# Fitting a nanobody to a helix of inorganic pyrophosphatase

A site that mixes exposed hydrocarbon with charged side chains poses a double problem: a binder must shield the greasy parts from water without leaving buried charges unpaired. On inorganic pyrophosphatase from Actinomycetes, one helix presented such a mixture, with leucine, valine and alanine among glutamates and arginine.

Target sequence: MTGTSDRYFAALDELVGTSRVVIDRPAGTAHPRVPQAIYPLDYGYLDGTTGGDGDGIDVFVGVEEGLGVVGVLLTADVAKRDVEVKVLLDCSALEIVAARAFVSEVLEIGGVLVRRSPEREQAG

Starting nanobody (VHH): QVQLQESGGGLVQAGGSLRLSCAASGTISRISVSGWYRQAPGKEREFVAAISYRGFTNYADSVKGRFTISRDNAKNTVYLQMNSLKPEDTAVYYCAVLDLSIRDGLRRLYWGQGTQVTVSS

Backbone model:
């Protein structure tokens, strides 16, 4: 048995694989309430799942098709009084930085990056 | 269009330090990310460190605590301070910029030509 994080990310793989990814904030579009905040990656949710505010689990989608779930951003937003998980799907190492910087520096929400362990092949 | 020029590589003894610089020409988006990759002979190019325009950083585990990435936005330059160098850090180091300002969702990944770092035992 490897680590507890392996089970967590394996569950996220299953949620991603059994859910439709819906992009409702394409890269280059403005945040609906902070117009100077431009999404650096496609952003949306996993349809059929439950995340913060009753919508599906949030996801940032990079351009490395087939890379899969590479990590999560754990966010705590005092103004909204909520905590959320934002999945990092198909994100390169640079895109992971872009997503975290958007949340933490542009939107100024508390965020913690949890990277998936590299070099570990996923069970087929 | 962005052009990248690395400098600061060289030969250094194990335990030593080097500072790499990457100067960018052209316009860099405030949502772009700059970083360093490295490639040793016979190995795949691997991530080293990245920094957002506003200073958020990320490091490969193998360099965390020894390397520091920073930037000077006025000079359009990104730096990699490499301390406690080990022979396994020997590689060609490449500067990279991921430009995320492309309106149609296309991204542009720019690379420098590389600078050699050699760490002798």
């Amino acid at each position: 048995m490897t680590g507890t994080s392996d089970r967590y990310f394996a569950a996220l793989d299953e949620l991603v694989g059994t859910s439709r990814v819906v992009i409702d904030r394409p890269a280059g579009t403005a945040h609906p309430r902070v117009p100077q905040a431009i999404y650096p990656l496609d952003y949306g949710y996993l349809d059929g799942t439950t995340g913060g505010d009753g919508d599906g689990i949030d996801v940032f989608v990079g351009v490395e098709e087939g890379l899969g779930v590479v990590g999560v951003l754990l966010t705590a937003d005092v103004a909204k009084r909520d905590v959320e998980v934002k999945v990092l799907l198909d994100c390169s190492a640079l895109e992971i930085v872009a997503a975290r910087a958007f949340v933490s520096e542009v939107l100024e929400i508390g965020g913690v990056l949890v990277r998936r362990s590299p070099e570990r092949e996923q069970a087929g | 269009q962005v052009q990248l020029q690395e400098s600061g590589g060289g030969l250094v003894q194990a335990g030593g330090s080097l500072r790499l610089s990457c100067a960018a020409s052209g316009t860099i988006s405030r949502i772009s990310v700059s970083g360093w990759y490295r490639q040793a002979p016979g190995k795949e190019r691997e991530f080293v460190a990245a920094i957002s325009y506003r200073g958020f950083t990320n490091y490969a585990d193998s360099v965390k605590g020894r390397f520091t990435i920073s930037r000077d936005n006025a000079k359009n330059t990104v730096y990699l301070q490499m301390n406690s160098l080990k022979p396994e850090d020997t590689a060609v180091y490449y500067c990279a910029v991921l430009d995320l300002s492309i309106r149609d969702g296309l991204r542009r990944l720019y690379w420098g030509q590389g600078t050699q770092v050699t760490v002798s035992s």

All structures and changes in binding described here came from computation, not experiment. Numbering is sequential along each chain and follows no antibody scheme.

Initially, the nanobody's Val33, in the binding loop CDR1, covered target Leu94, Val97 and Ala98. CDR2 reached target Glu105, while CDR3 spanned the start of the helix and nearby loops. Each mutant was made from the running best, at first the starting nanobody, and compared with it.

## Ser52→Leu and Arg107→Ser

In CDR2, Ser52 hydrogen-bonded to target Glu105; in CDR3, Arg107 rested against target Val63. Replacing both gave a poorer predicted binder, which was dropped. The mutant could not be placed reliably on the target. Losing the serine hydroxyl may have mattered, but neither mutation was tested alone.

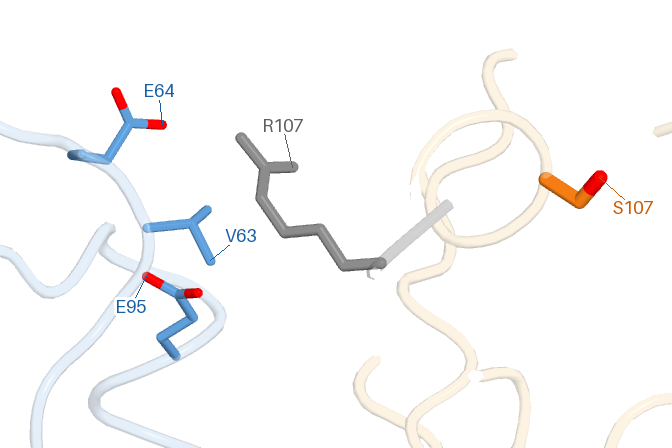
Arg107→Ser laid onto the earlier pose, with the old side chain gray, the new one orange, and target Val63, Glu64 and Glu95 blue. Throughout, dashed lines are the polar contacts of just the one model drawn; a bond that most other predictions lack is treated as absent in the text.

## Ile31→Leu and Gly105→Arg

Ile31 in CDR1 only grazed target Ile38, as Gly105 in CDR3 did target Ala27. Predicted affinity rose, and this mutant became the running best. Leu31 settled against target Ile38 and Arg105 against target Gly28, although the binder's Arg107 left target Val63. Fuller coverage of the target's loops probably helped, through either mutation or both.

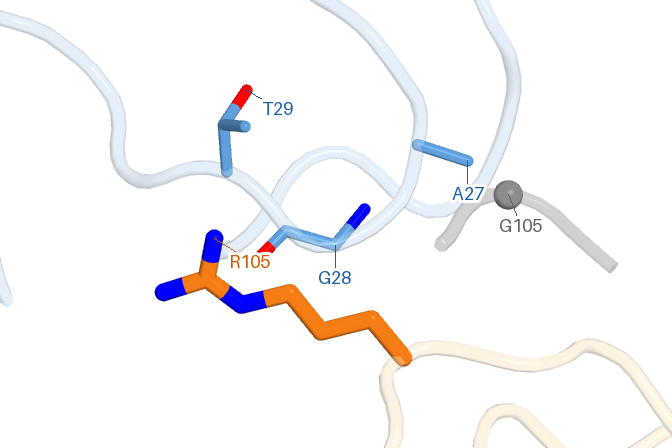
Gly105→Arg near target Ala27, Gly28 and Thr29, with the old binder laid onto the new pose.

## Leu98→Tyr

CDR3's Leu98 lay against Leu94 and Glu95 of the target helix. With tyrosine there, predicted affinity fell sharply, so leucine stayed. Tyrosine reached the same residues, but the nanobody shifted: its Arg105 left target Gly28, and its Arg107 lost a salt bridge that the running best made with target Glu95. The ring was probably too bulky for the space.

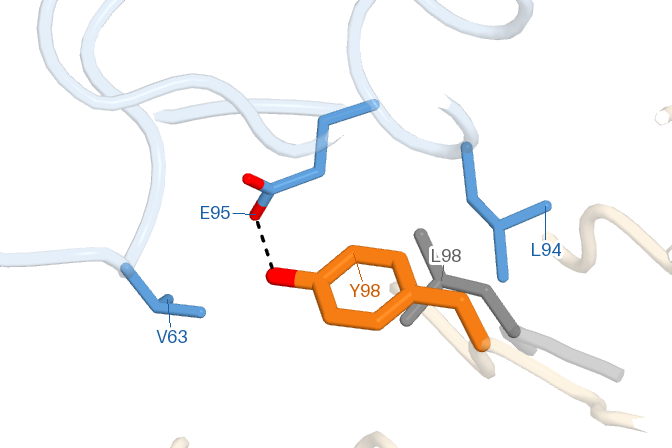
Leu98→Tyr beside target Val63, Leu94 and Glu95.

## Phe56→His and Asn58→Glu

In CDR2, Phe56 covered target Ala101, Ser104 and Glu105, while Asn58 touched target Val97. Predicted affinity was essentially unchanged, and the pair was not kept. In a shifted pose, His56 hydrogen-bonded to target Arg100, and Glu58 formed salt bridges with target Arg100 and Arg115. Contacts elsewhere came and went, with binder Arg107 losing its bridge to target Glu95. Such losses, and the cost of stripping water from charges, may have offset the gains.

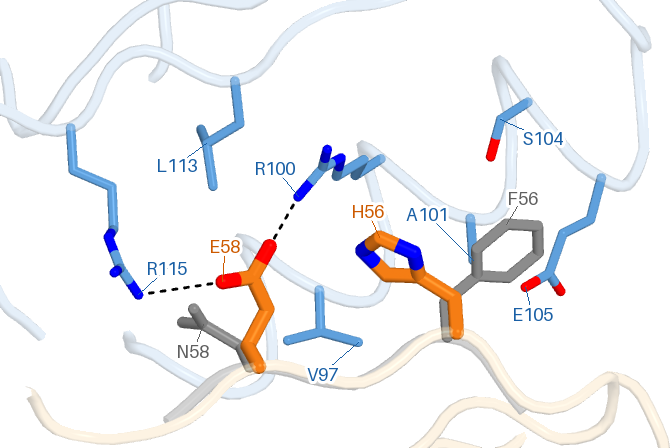
Phe56→His and Asn58→Glu among target residues including Val97, Arg100, Glu105 and Arg115.

## Ser34→Gly

Ser34 in CDR1 made only glancing contact with target Leu94. The mutant was neither a better nor a poorer predicted binder, and serine remained. Glycine was equally peripheral, suggesting that this side chain contributed little, though binder Leu31 lost touch with target Ile38.

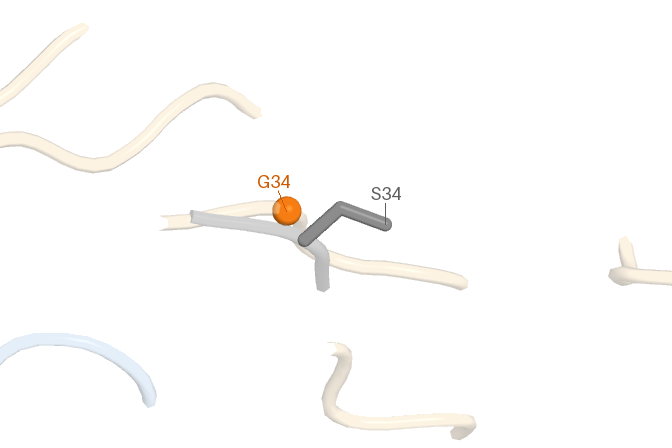
Ser34→Gly, with no target residue near enough to draw.

## Ser101→Asp

Ser101 in CDR3 had no lasting contact with the target. Aspartate made a better predicted binder and joined the running best. It found no steady partner either, so the contacts did not explain the gain.

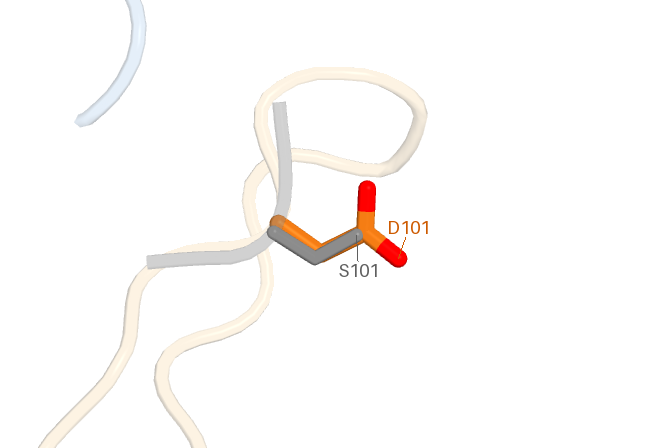
Ser101→Asp, with no target residue within drawing range.

## Phe56→Leu

The binder's Phe56 lay across target Arg100, Ala101, Ser104 and Glu105. Predicted affinity rose with leucine, which was carried forward. Leu56 still touched Arg100 and Glu105 and made a backbone hydrogen bond to the latter, while binder Asn58 parted from target Val97. A smaller nonpolar side chain may have let CDR2 sit more comfortably on the helix.

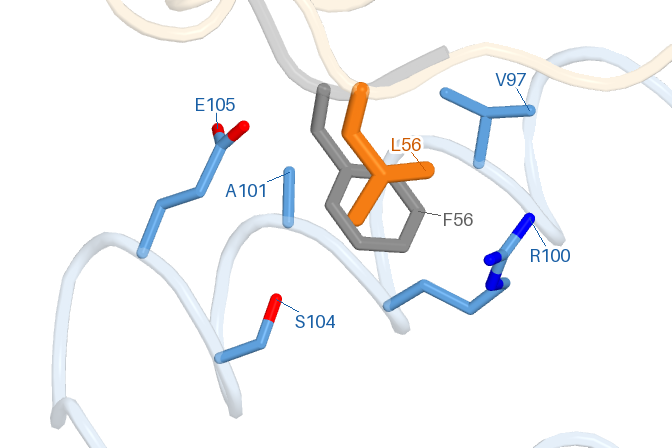
Phe56→Leu beside target Val97, Arg100, Ala101, Ser104 and Glu105.

## Ile102→Val

Ile102 in CDR3 leaned on target Gly28. Shortening it left predicted affinity about level, and the running best stood. Valine made no consistent contact, which suggested that this interaction was worth little.

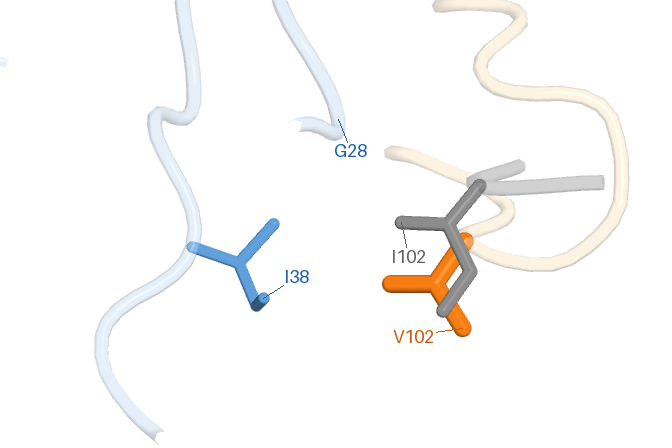
Ile102→Val with target Gly28 and Ile38.

## Arg54→Leu and Tyr59→Asn

CDR2's Arg54 lay along target Glu105 and hydrogen-bonded to its backbone, while Tyr59 brushed target Arg115. The double mutant was a comparable predicted binder and was set aside. Leu54 touched Glu105 without the hydrogen bond, and Asn59 still only skimmed Arg115. That bond may have been dispensable, unless the mutations compensated for each other.

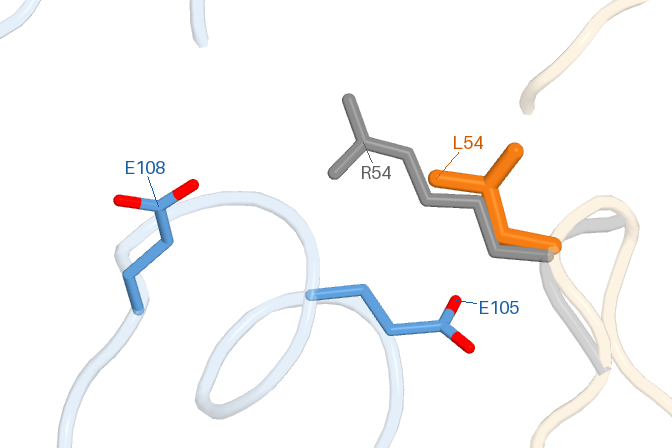
Arg54→Leu near target Glu105 and Glu108.

## Leu100→Val

The binder's Leu100, in CDR3, met target Ala27 and Gly28. Predicted affinity hardly moved, so leucine was retained. Valine met target Pro40 instead, apparently trading one loop contact for another of similar value.

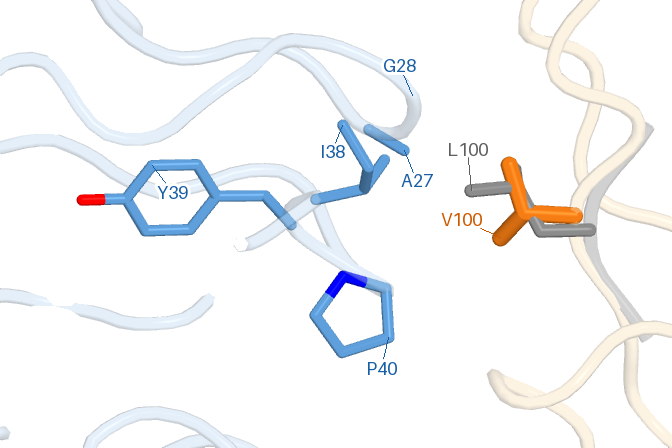
Leu100→Val among target Ala27, Gly28, Ile38, Tyr39 and Pro40.

## Gly35→Val and Thr57→Trp

Gly35 in CDR1 scarcely reached target Leu94, and Thr57 in CDR2 made a backbone hydrogen bond to target Arg100. Together the mutations produced a far poorer predicted binder, which was discarded. No dependable binding pose emerged. Added bulk at either position could have disturbed the interface or the nanobody's fold.

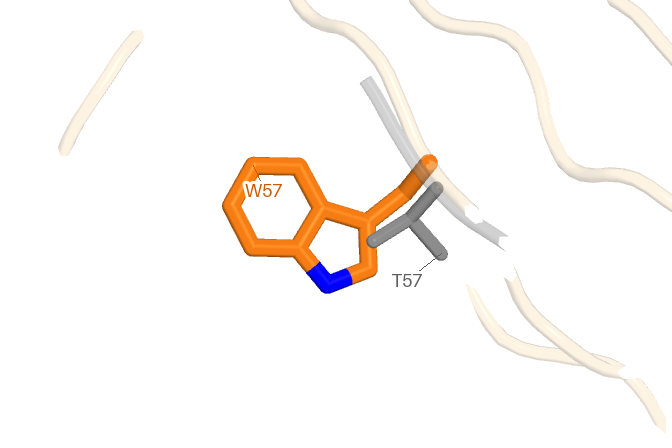
Thr57→Trp, with no target residue close enough to show.

## Leu98→Ile

Binder Leu98 still adjoined target Leu94 and Glu95. Predicted affinity fell with its isomer, and the mutation was rejected. Isoleucine kept both neighbours, but binder Arg107 lost its salt bridge to Glu95. Alongside the tyrosine result, this suggested that the position depended on shape as well as hydrophobicity.

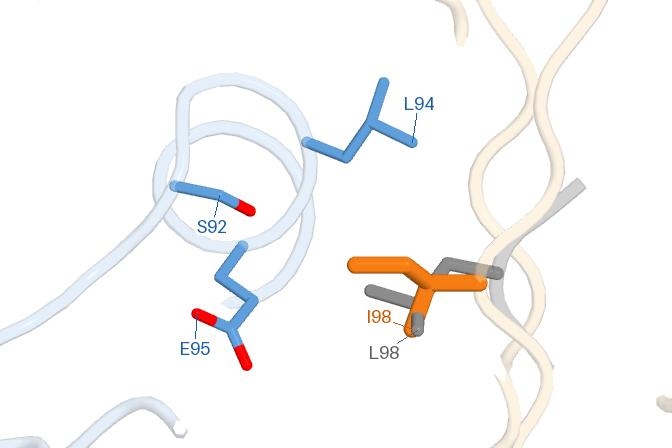
Leu98→Ile beside target Ser92, Leu94 and Glu95.

## Val33→Ile

Val33 in CDR1 sat on target Leu94, Val97 and Ala98. An extra carbon made little difference to predicted affinity, and valine stayed. Isoleucine covered the same patch, which seemed to accept either side chain, although binder Leu100 slipped off target Ala27.

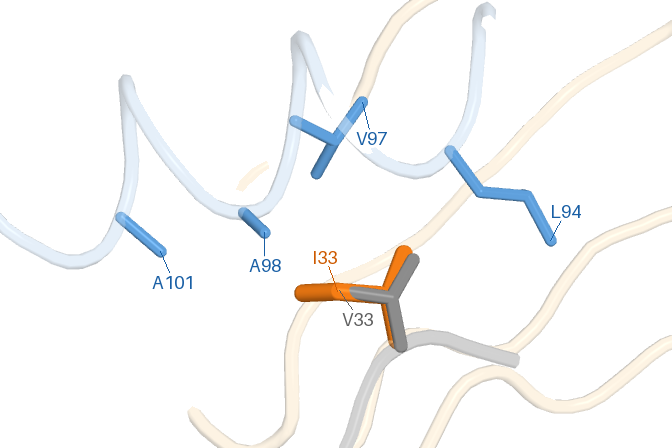
Val33→Ile with target Leu94, Val97, Ala98 and Ala101.

## Gly35→Tyr

Binder Gly35, just within reach of target Leu94, was now mutated alone. Predicted affinity fell steeply, and glycine was kept. The mutant had no trustworthy pose. As the earlier mutant containing Val35 had hinted, there was probably little room for a side chain here.

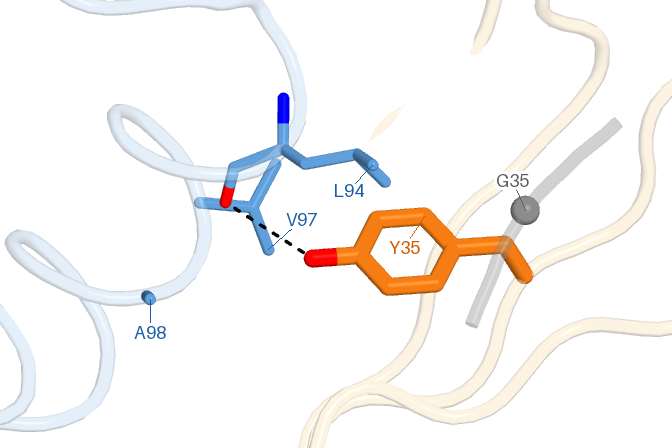
Gly35→Tyr near target Leu94, Val97 and Ala98.

## Leu56→Asp

Leu56 in CDR2 touched the target's oppositely charged Arg100 and Glu105. Aspartate gave a poorer predicted binder and was not adopted. It formed a salt bridge with Arg100, but brought negative charge close to Glu105 and lost the backbone hydrogen bond there. Those costs likely outweighed both the bridge and a backbone hydrogen bond gained between binder Tyr59 and target Arg115.

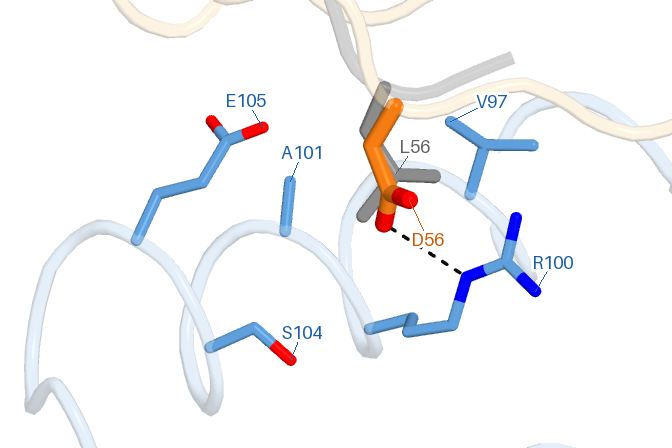
Leu56→Asp beside target Val97, Arg100, Ala101, Ser104 and Glu105.

## Ala96→Phe

Ala96, at the base of CDR3, had marginal contact with target Leu94. The mutant was a much poorer predicted binder, so alanine remained. Phenylalanine pressed against Leu94, but the nanobody moved. Despite new contacts elsewhere, its Val33 lost target Leu94 and Ala98, and its Leu31 lost target Ile38. The ring seemed to pry CDR1 away.

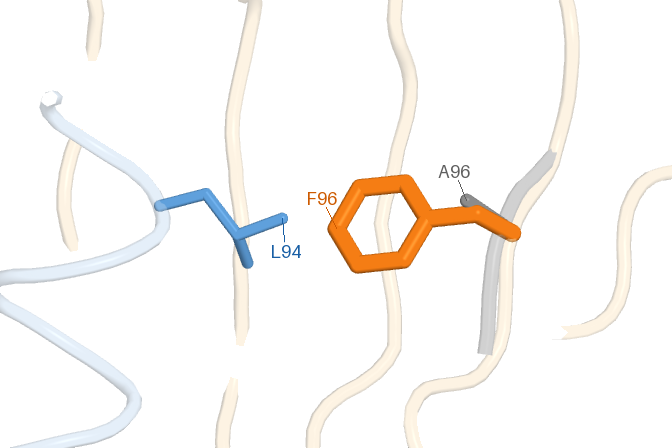
Ala96→Phe at target Leu94, with the old binder laid onto the new pose.

## The final design

The overall best carried Ile31→Leu, Phe56→Leu, Ser101→Asp and Gly105→Arg. It was a far better predicted binder than the starting nanobody, with a confidently modelled interface.

Final sequence: QVQLQESGGGLVQAGGSLRLSCAASGTISRLSVSGWYRQAPGKEREFVAAISYRGLTNYADSVKGRFTISRDNAKNTVYLQMNSLKPEDTAVYYCAVLDLDIRDRLRRLYWGQGTQVTVSS

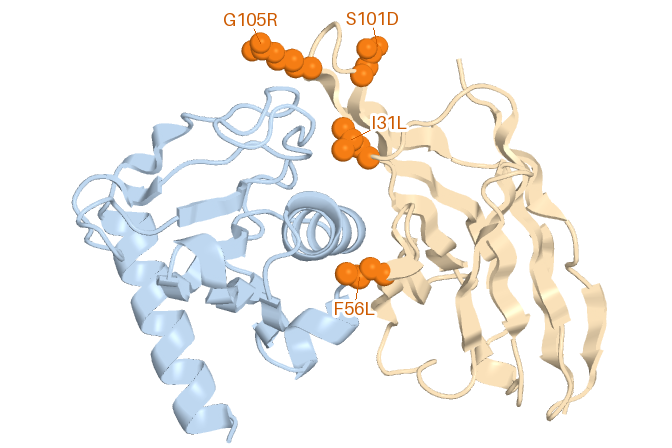
The final complex, with the target pale blue, the binder pale orange and the side chains that differ from the start as orange spheres.

## What the target asked of a binder

The predictions favored close nonpolar cover for the target's Ala93, Leu94, Val97 and Ala98. The binder supplied it with valine or isoleucine at 33, leucine at 98, and the framework's Tyr37 and Phe47, which were never varied.

Around target Arg100 and Glu105, the favored binder had leucine at 56, supported by hydrogen bonds from Ser52, Arg54 and Thr57. Its Arg107 and Asp61 paired with target Glu95 and Arg115, respectively. Binder Leu31 and Arg105, favored as a pair, reached the target's loops, while Asp101 helped for no evident reason.

The predictions disfavored bulk at binder positions 35 and 96, tyrosine or isoleucine at 98, and aspartate at 56. Near target Leu94, a small residue with little contact did not signal space to fill, and on the charged rim, a new salt bridge did not by itself raise predicted affinity.